# Interface mutations in a minibinder against an Azospirillum GyrI-like protein

Target, a GyrI-like domain-containing protein from Azospirillum: MPDVVLRDLPALRLTGFQHRGPYQQIGATFDRLMAWAGEHGLVGPQTRCFGVYYDNPRVVAPESLRAFAGLSLDSSAVPDGGAVTVDLPAGRHAVLTHKGPYAGLQATYLWFYDTWIPQSGEKPDPERPSYEEYLNNPRDLPPEEWLTHIAAPLR

Starting minibinder, 94 residues: DEELRRWERELRRVIRSEGTEEDKRRWYRRLRRRMERRYRRRRRDDDDDDDDDDDYGGLALFMLLFQLMQAFARFLQTGNATPLFRVLRRLFRQ

Predicted structure:
Amino acid sequence: MPDVVLRDLPALRLTGFQHRGPYQQIGATFDRLMAWAGEHGLVGPQTRCFGVYYDNPRVVAPESLRAFAGLSLDSSAVPDGGAVTVDLPAGRHAVLTHKGPYAGLQATYLWFYDTWIPQSGEKPDPERPSYEEYLNNPRDLPPEEWLTHIAAPLR
Amino acid sequence: DEELRRWERELRRVIRSEGTEEDKRRWYRRLRRRMERRYRRRRRDDDDDDDDDDDYGGLALFMLLFQLMQAFARFLQTGNATPLFRVLRRLFRQ
């Protein structure tokens, strides 16, 4: 079970591509993002990689799910290719570190919303999206050691 | 892997030759495109139901490509190729 830490997180500006459809297919949108960023030479040593998830897949049909695959870039200029900028507002979040393969993320979210939230006295904020930061692992670690930061908005 | 050793030899050659930034960028672009083709082939052929590592349709491999881009940016910025050799080995172990 991940530890949950309450944080006031700063606003984020991300550049990338919108995703419509099952969240399990977001890899195709990340493929587009990486091709675009590679073609334009946009990735530096400090660039961060995020997935933003606007809808609850338990209540929204898979074909209607909305997400965004994006990078934190140093420049405000957006090269051609269909990439757009989104702004994530600052605010209060539950921050979780998911350790393990990406396939395990669903179980982490189920635990958080079905177990931790009801026991915590906290309320999710439906006006802001959840987002994930996918961390680089500088060591050759197995998938069980991969880290993903989850930021879940709270009222 | 014979392909990995070829890419490593070419990288060492670019480092030693005092090659221009363009020589380094050409090596990098060739590798990136090779890995993108390899990834696209895997995604189209992915009918294996026992692979739980990649729930987001290949995100793990894309994070390795992202690491390649970052390691190359660091190499251009600092001359330090050690992270780039590490990522190269990871790409061919996948």

The site centred on a hydrophobic surface formed by target F30, M34, V43, C49, L71, Y102 and Y134, bordered by exposed backbone and the acidic D31 and D140. Binder helix 3 lay along this surface, with helices 2 and 4 reaching its edges. All structures and binding outcomes were computational predictions, and none was measured.

Mutations were made only in the binder, and each mutant was built on and compared with the reference, the best design up to that point.

## Mutant 1

L59M + F66L + R90E was expected to make little difference, and the starting design remained the reference. In helix 3, M59 kept leucine's partners, while L66 retained target V43, C49 and L71 but lost M34 and T47. In helix 4, E90 replaced a salt bridge to target D140 with a like-charge approach, suggesting that the bridge was dispensable.

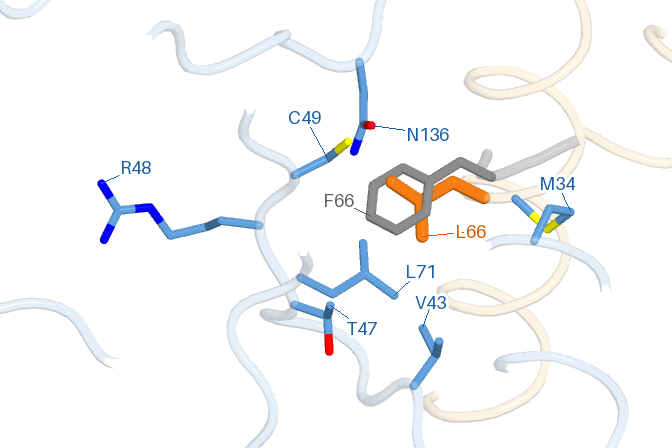
F66L, with the old side chain gray, the new one orange, and target residues including M34, V43 and L71 blue. The close-ups each come from a single predicted structure, whose polar contacts are dashed; only those that persist from model to model count as bonds in the text.

## Mutant 2

F66S + Q67A was expected to hurt severely. In helix 3, F66 had packed against target M34, V43, T47, C49 and L71, and Q67 against target N136. The mutant could not be placed reliably. A small polar serine plausibly left the hydrophobic patch uncovered, although Q67A may have contributed.

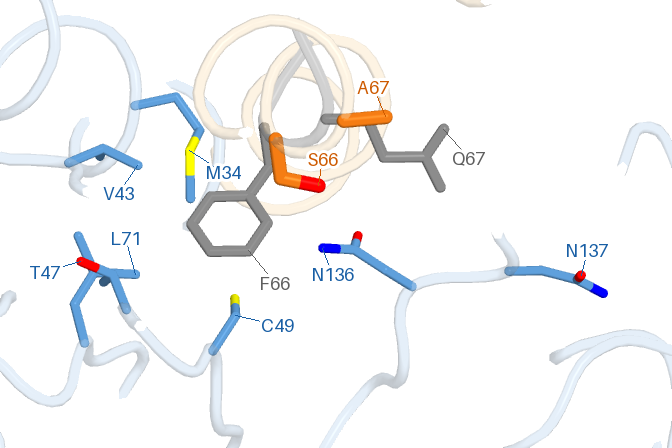
F66S + Q67A laid onto the reference pose, with target M34, V43, C49 and N136.

## Mutant 3

No appreciable change was predicted for D53K + R90H. Loop position 53 lost a marginal contact with target A103. H90 gave up target N137, R139 and D140 for packing on L141 and P142 and a hydrogen bond to the L141 backbone. The binder shifted, and the new contacts may have offset the losses.

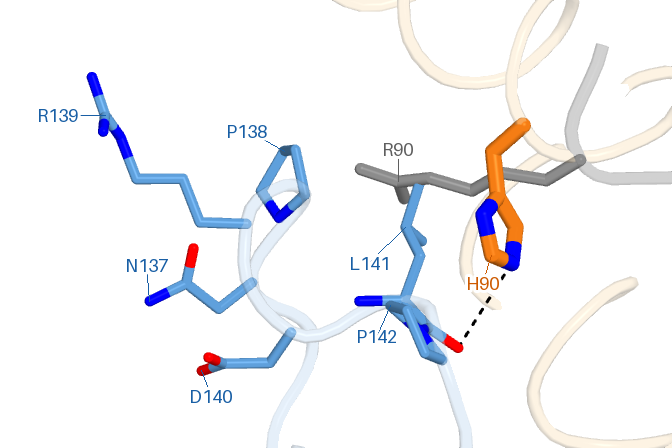
R90H beside target N137 through P142.

## Mutant 4

D53L + A73M was expected to hurt. L53 gained packing on target P101 and P143 and a backbone hydrogen bond with Y102. In helix 3, however, A73 had sat against target G44 and P45, whereas M73 only grazed V43. That close approach to the target loop may require a small side chain.

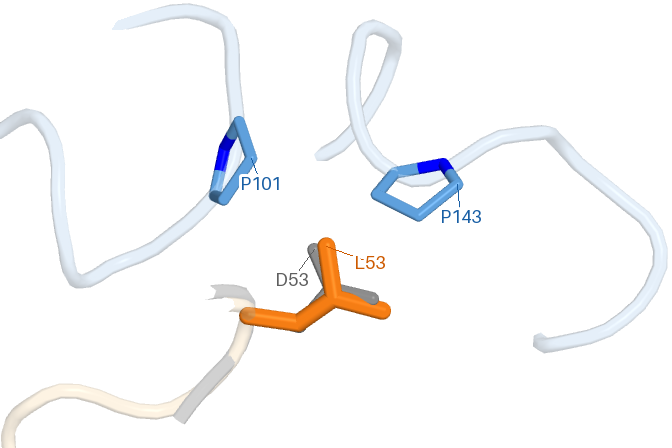
D53L with target P101 and P143.

## Mutant 5

Together, the helix 3 mutations G57F + Q67W + M69I were expected to hurt. F57 lost glycine's backbone hydrogen bond with target Q24, and neighbouring binder Y56 left target I26, G27 and L105. I69 no longer reached target G38. W67 added a hydrogen bond to target N136 and packing on P138 and L141, apparently without compensating.

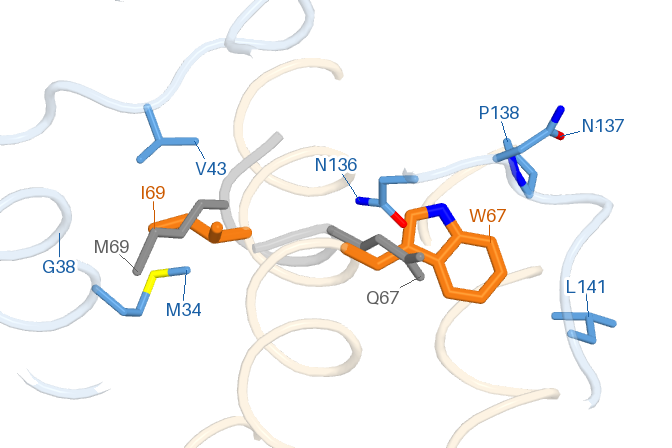
Q67W + M69I with target M34, G38, V43, N136, P138 and L141.

## Mutant 6

L59I + F62M + F66Y was expected to hurt greatly. The original helix 3 residues had covered much of the hydrophobic surface, including target F30, M34, V43 and Y134. No dependable arrangement of the complex emerged, so the loss could not be traced to particular contacts.

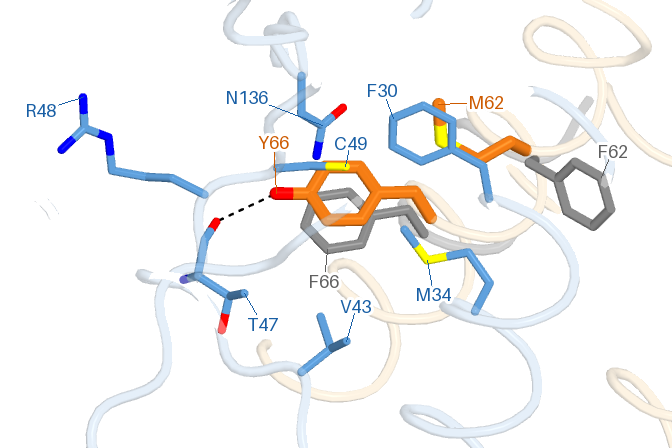
F66Y + F62M with target F30, M34, V43 and C49.

## Mutant 7

The combination E36Y + Y56S + F66V was expected to hurt. In helix 2, Y36 gained contacts with target M34 and A35. In helix 3, S56 touched target Y102 and A103 but lost tyrosine's packing on I26 and L105 and its hydrogen bonds to G27 and E132. V66 retained only target M34 and C49, suggesting that valine was too short for this patch.

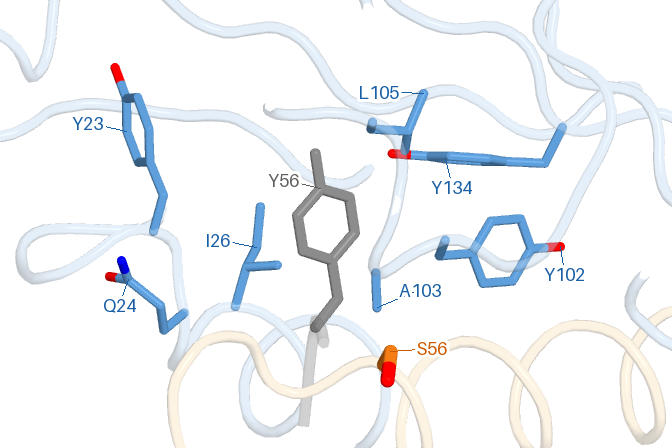
Y56S with target I26, Y102, A103 and L105.

## Mutant 8

M63W + Q70N, both in helix 3, was expected to hurt badly. M63 had packed on target Y134, while Q70 had hydrogen-bonded to target N136 and the backbone of P45 and T47. The mutant's placement was uncertain. Tryptophan may have been too bulky, or asparagine too short to reach those partners.

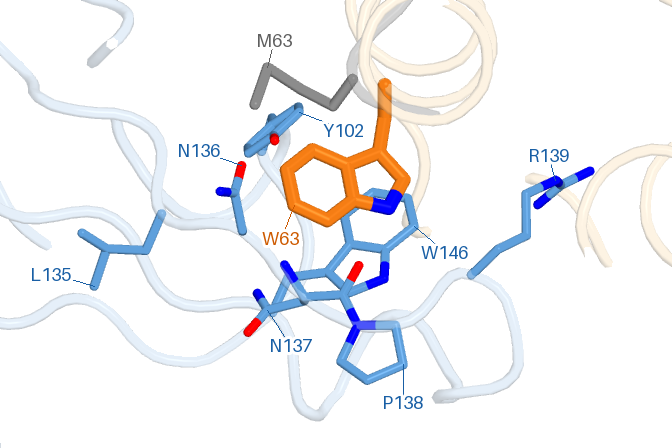
M63W with target Y102, N136, P138 and W146.

## Mutant 9

L59I + F66Y was expected to hurt. The β-branched I59 kept target Y102 but lost F30 and Y134. Y66 formed hydrogen bonds to the backbone of target T47 and C49 but lost L71, and binder positions 56 and 57 lost their backbone hydrogen bonds. The penalty was milder than in mutant 6, implying that F62M had added harm in that background.

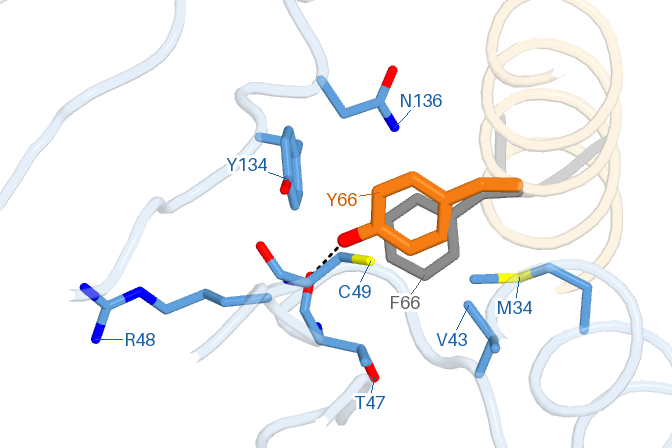
F66Y with target M34, V43, T47, C49 and N136.

## Mutant 10

R32F + L65F was expected to help and became the reference. In helix 2, R32 had only brushed target A35, whereas F32 packed on M34 and G38. In helix 3, L65 had lacked a stable partner, and F65 also reached target M34. Aromatic rings pack well against methionine, which may explain the gain. Binder D55 also acquired a backbone hydrogen bond with target Q24.

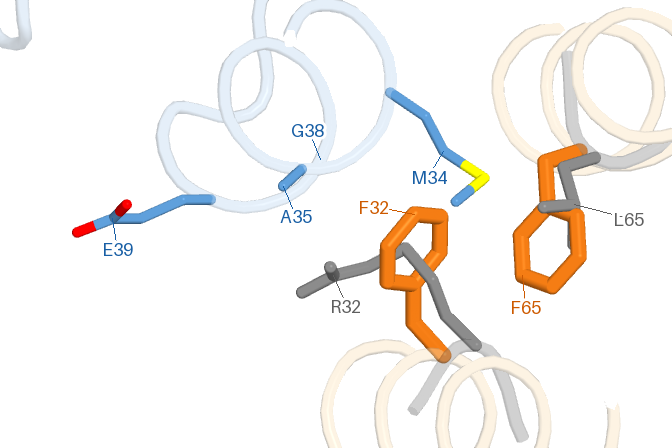
R32F + L65F with target M34, A35, G38 and E39.

## Mutant 11

Against this reference, D53S + D54E + A60K was expected to hurt. Around the start of helix 3, S53 and E54 lost contact with target Q24, as did the backbone of binder D55. A60 had packed on target Y102 and W146, but K60 kept only W146. A long, charged side chain may fit poorly against those rings.

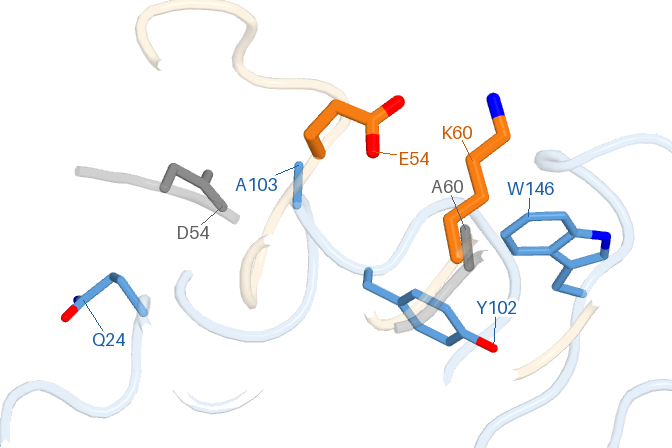
A60K + D54E with target Q24, Y102, A103 and W146.

## Mutant 12

Y56N + M69L + R86W was expected to hurt substantially. N56 kept target Y102 and A103 but lost Q24, and L69 kept target G38 and V43 but lost M34 and A37. W86, in helix 4, scarcely reached target R139. Thinner packing at two separate points along helix 3 may account for the decline.

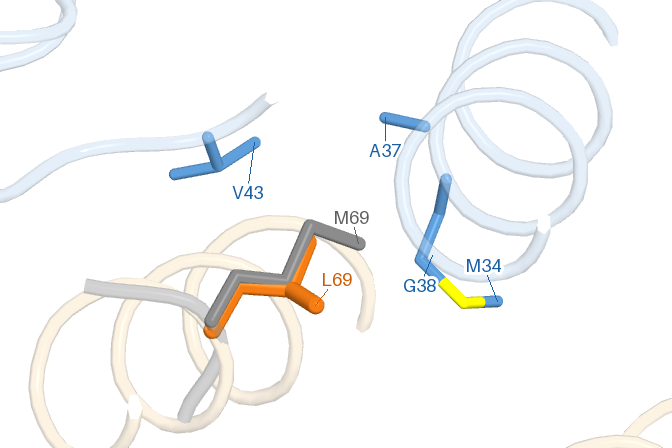
M69L with target M34, A37, G38 and V43.

## Mutant 13

The prediction for L61M + R93A was essentially unchanged, and the reference was kept. Position 61 in helix 3 had no stable target partner with either side chain. A93 removed a helix 4 salt bridge to target D140, while binder Y39 gained contacts with target D31 and M34. Either the bridge mattered little or those gains balanced it.

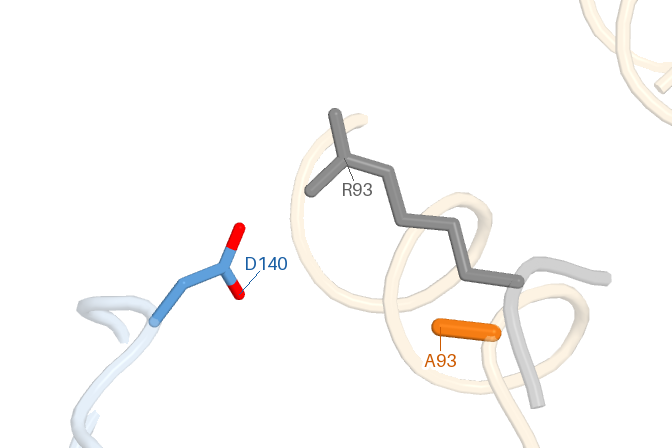
R93A with target D140.

## Mutant 14

F32N + F66L was expected neither to help nor to hurt, and was not carried forward. N32 lost the packing on target M34 and G38. L66 held target V43 and L71 while giving up T47, R48, C49 and N136. Leucine again appeared adequate there, and the ring at binder position 32 seemed nonessential in this combination.

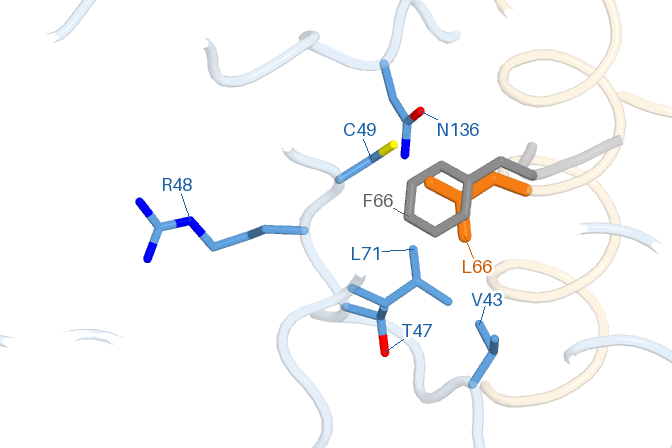
F66L with target V43, T47, R48, C49, L71 and N136.

## Mutant 15

Y28Q + L59A + F62L was expected to hurt severely. Position 28 in helix 2 remained marginal to the interface. A59 lost target F30 and Y134, while L62 lost target L33 and C49 and picked up D31. The binder shifted and its F65 left target M34, suggesting that the larger side chains at 59 and 62 had helped seat helix 3.

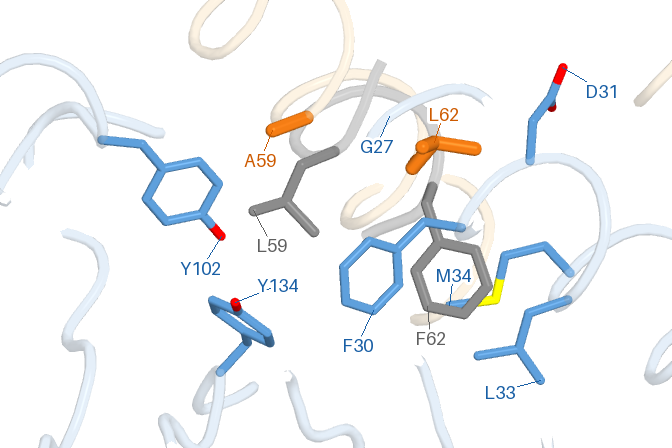
F62L + L59A with target F30, L33, M34, Y102 and Y134.

## Mutant 16

The pair D55Y + Q70F was expected to hurt greatly. D55 had shared a backbone hydrogen bond with target Q24, and Q70 had bonded to target P45, T47 and N136. No reliable complex was obtained. A phenylalanine side chain cannot make glutamine's hydrogen bonds, a possible cause consistent with mutant 8, although Q70 was never changed alone.

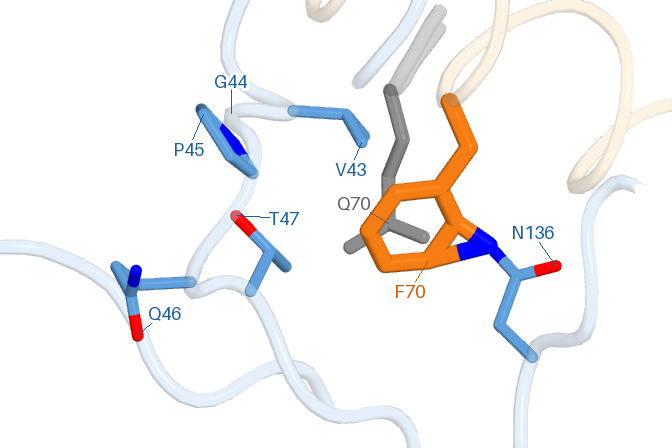
Q70F with target V43 through T47 and N136.

## Mutant 17

Y56E + F66L was expected to help, and both mutations entered the reference. Y56 had packed on target Q24, Y102 and A103. E56 instead packed on target P101 and Y102 and hydrogen-bonded to the backbone of Y102 and A103, plausibly because a carboxylate suits the free amides at the start of a helix. L66 again kept only target V43 and L71. Since F66L had appeared in two neutral mutants, Y56E was the likelier contributor, though it was not isolated.

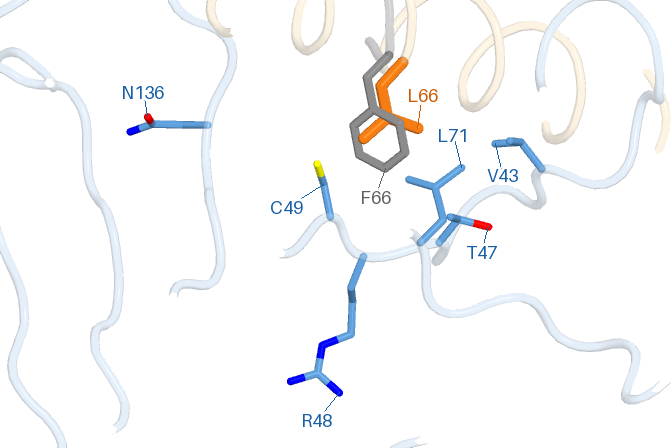
F66L among target V43, T47, R48, C49, L71 and N136.

## Mutant 18

Y28F + D55N + G58R was expected to help and was adopted. Near the start of helix 3, N55 exchanged the backbone bond with target Q24 for hydrogen bonds to the backbone of I26 and G27. Where glycine had made only glancing contact, R58 packed on target G27 and formed a salt bridge with D31. Position 28 had no stable partner before or after, although nearby binder R25 and R29 gained contacts with target G41 and E39, respectively. The new polar contacts offered a plausible explanation, but individual contributions were unresolved.

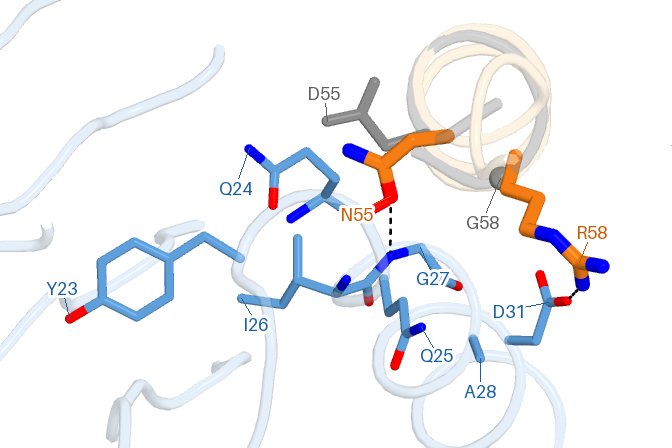
D55N + G58R with target Q24, I26, G27 and D31.

## Final design and interface preferences

Mutant 18 was the best design overall and was predicted to bind far better than the start. It carried Y28F + R32F + D55N + Y56E + G58R + L65F + F66L.

Final sequence: DEELRRWERELRRVIRSEGTEEDKRRWFRRLFRRMERRYRRRRRDDDDDDDDDDNEGRLALFMLFLQLMQAFARFLQTGNATPLFRVLRRLFRQ

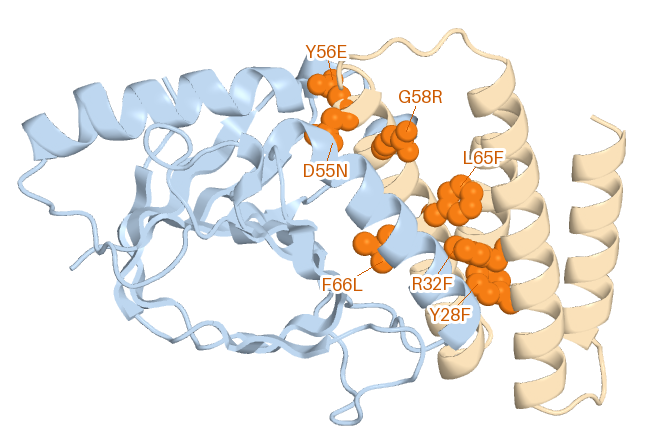
The final complex, with the target pale blue, the binder pale orange, and side chains differing from the start as orange spheres.

The predictions favored a hydrophobic face on binder helix 3: leucine or methionine at 59 against target F30, Y102 and Y134, phenylalanine at 62 against target F30, L33 and M34, and leucine or phenylalanine at 66 against target V43 and L71. Methionines at binder positions 63 and 69 and alanines at 60 and 73 completed this face, and adding phenylalanines at 32 and 65 around target M34 was favorable.

At the edges, they favored polar side chains matched to target backbone or charge: binder N55 for target I26 and G27, E56 for target Y102 and A103, R58 for target D31, and Q70 for target T47. Individual salt bridges to target D140 appeared optional.

Because mutations came in groups, the cautions remained inferences. The predictions disfavored combinations with small or β-branched residues at binder positions 59 or 66, tyrosine at 66, bulkier residues at 57, 60, 63 or 73, or replacement of F62, M69 or Q70.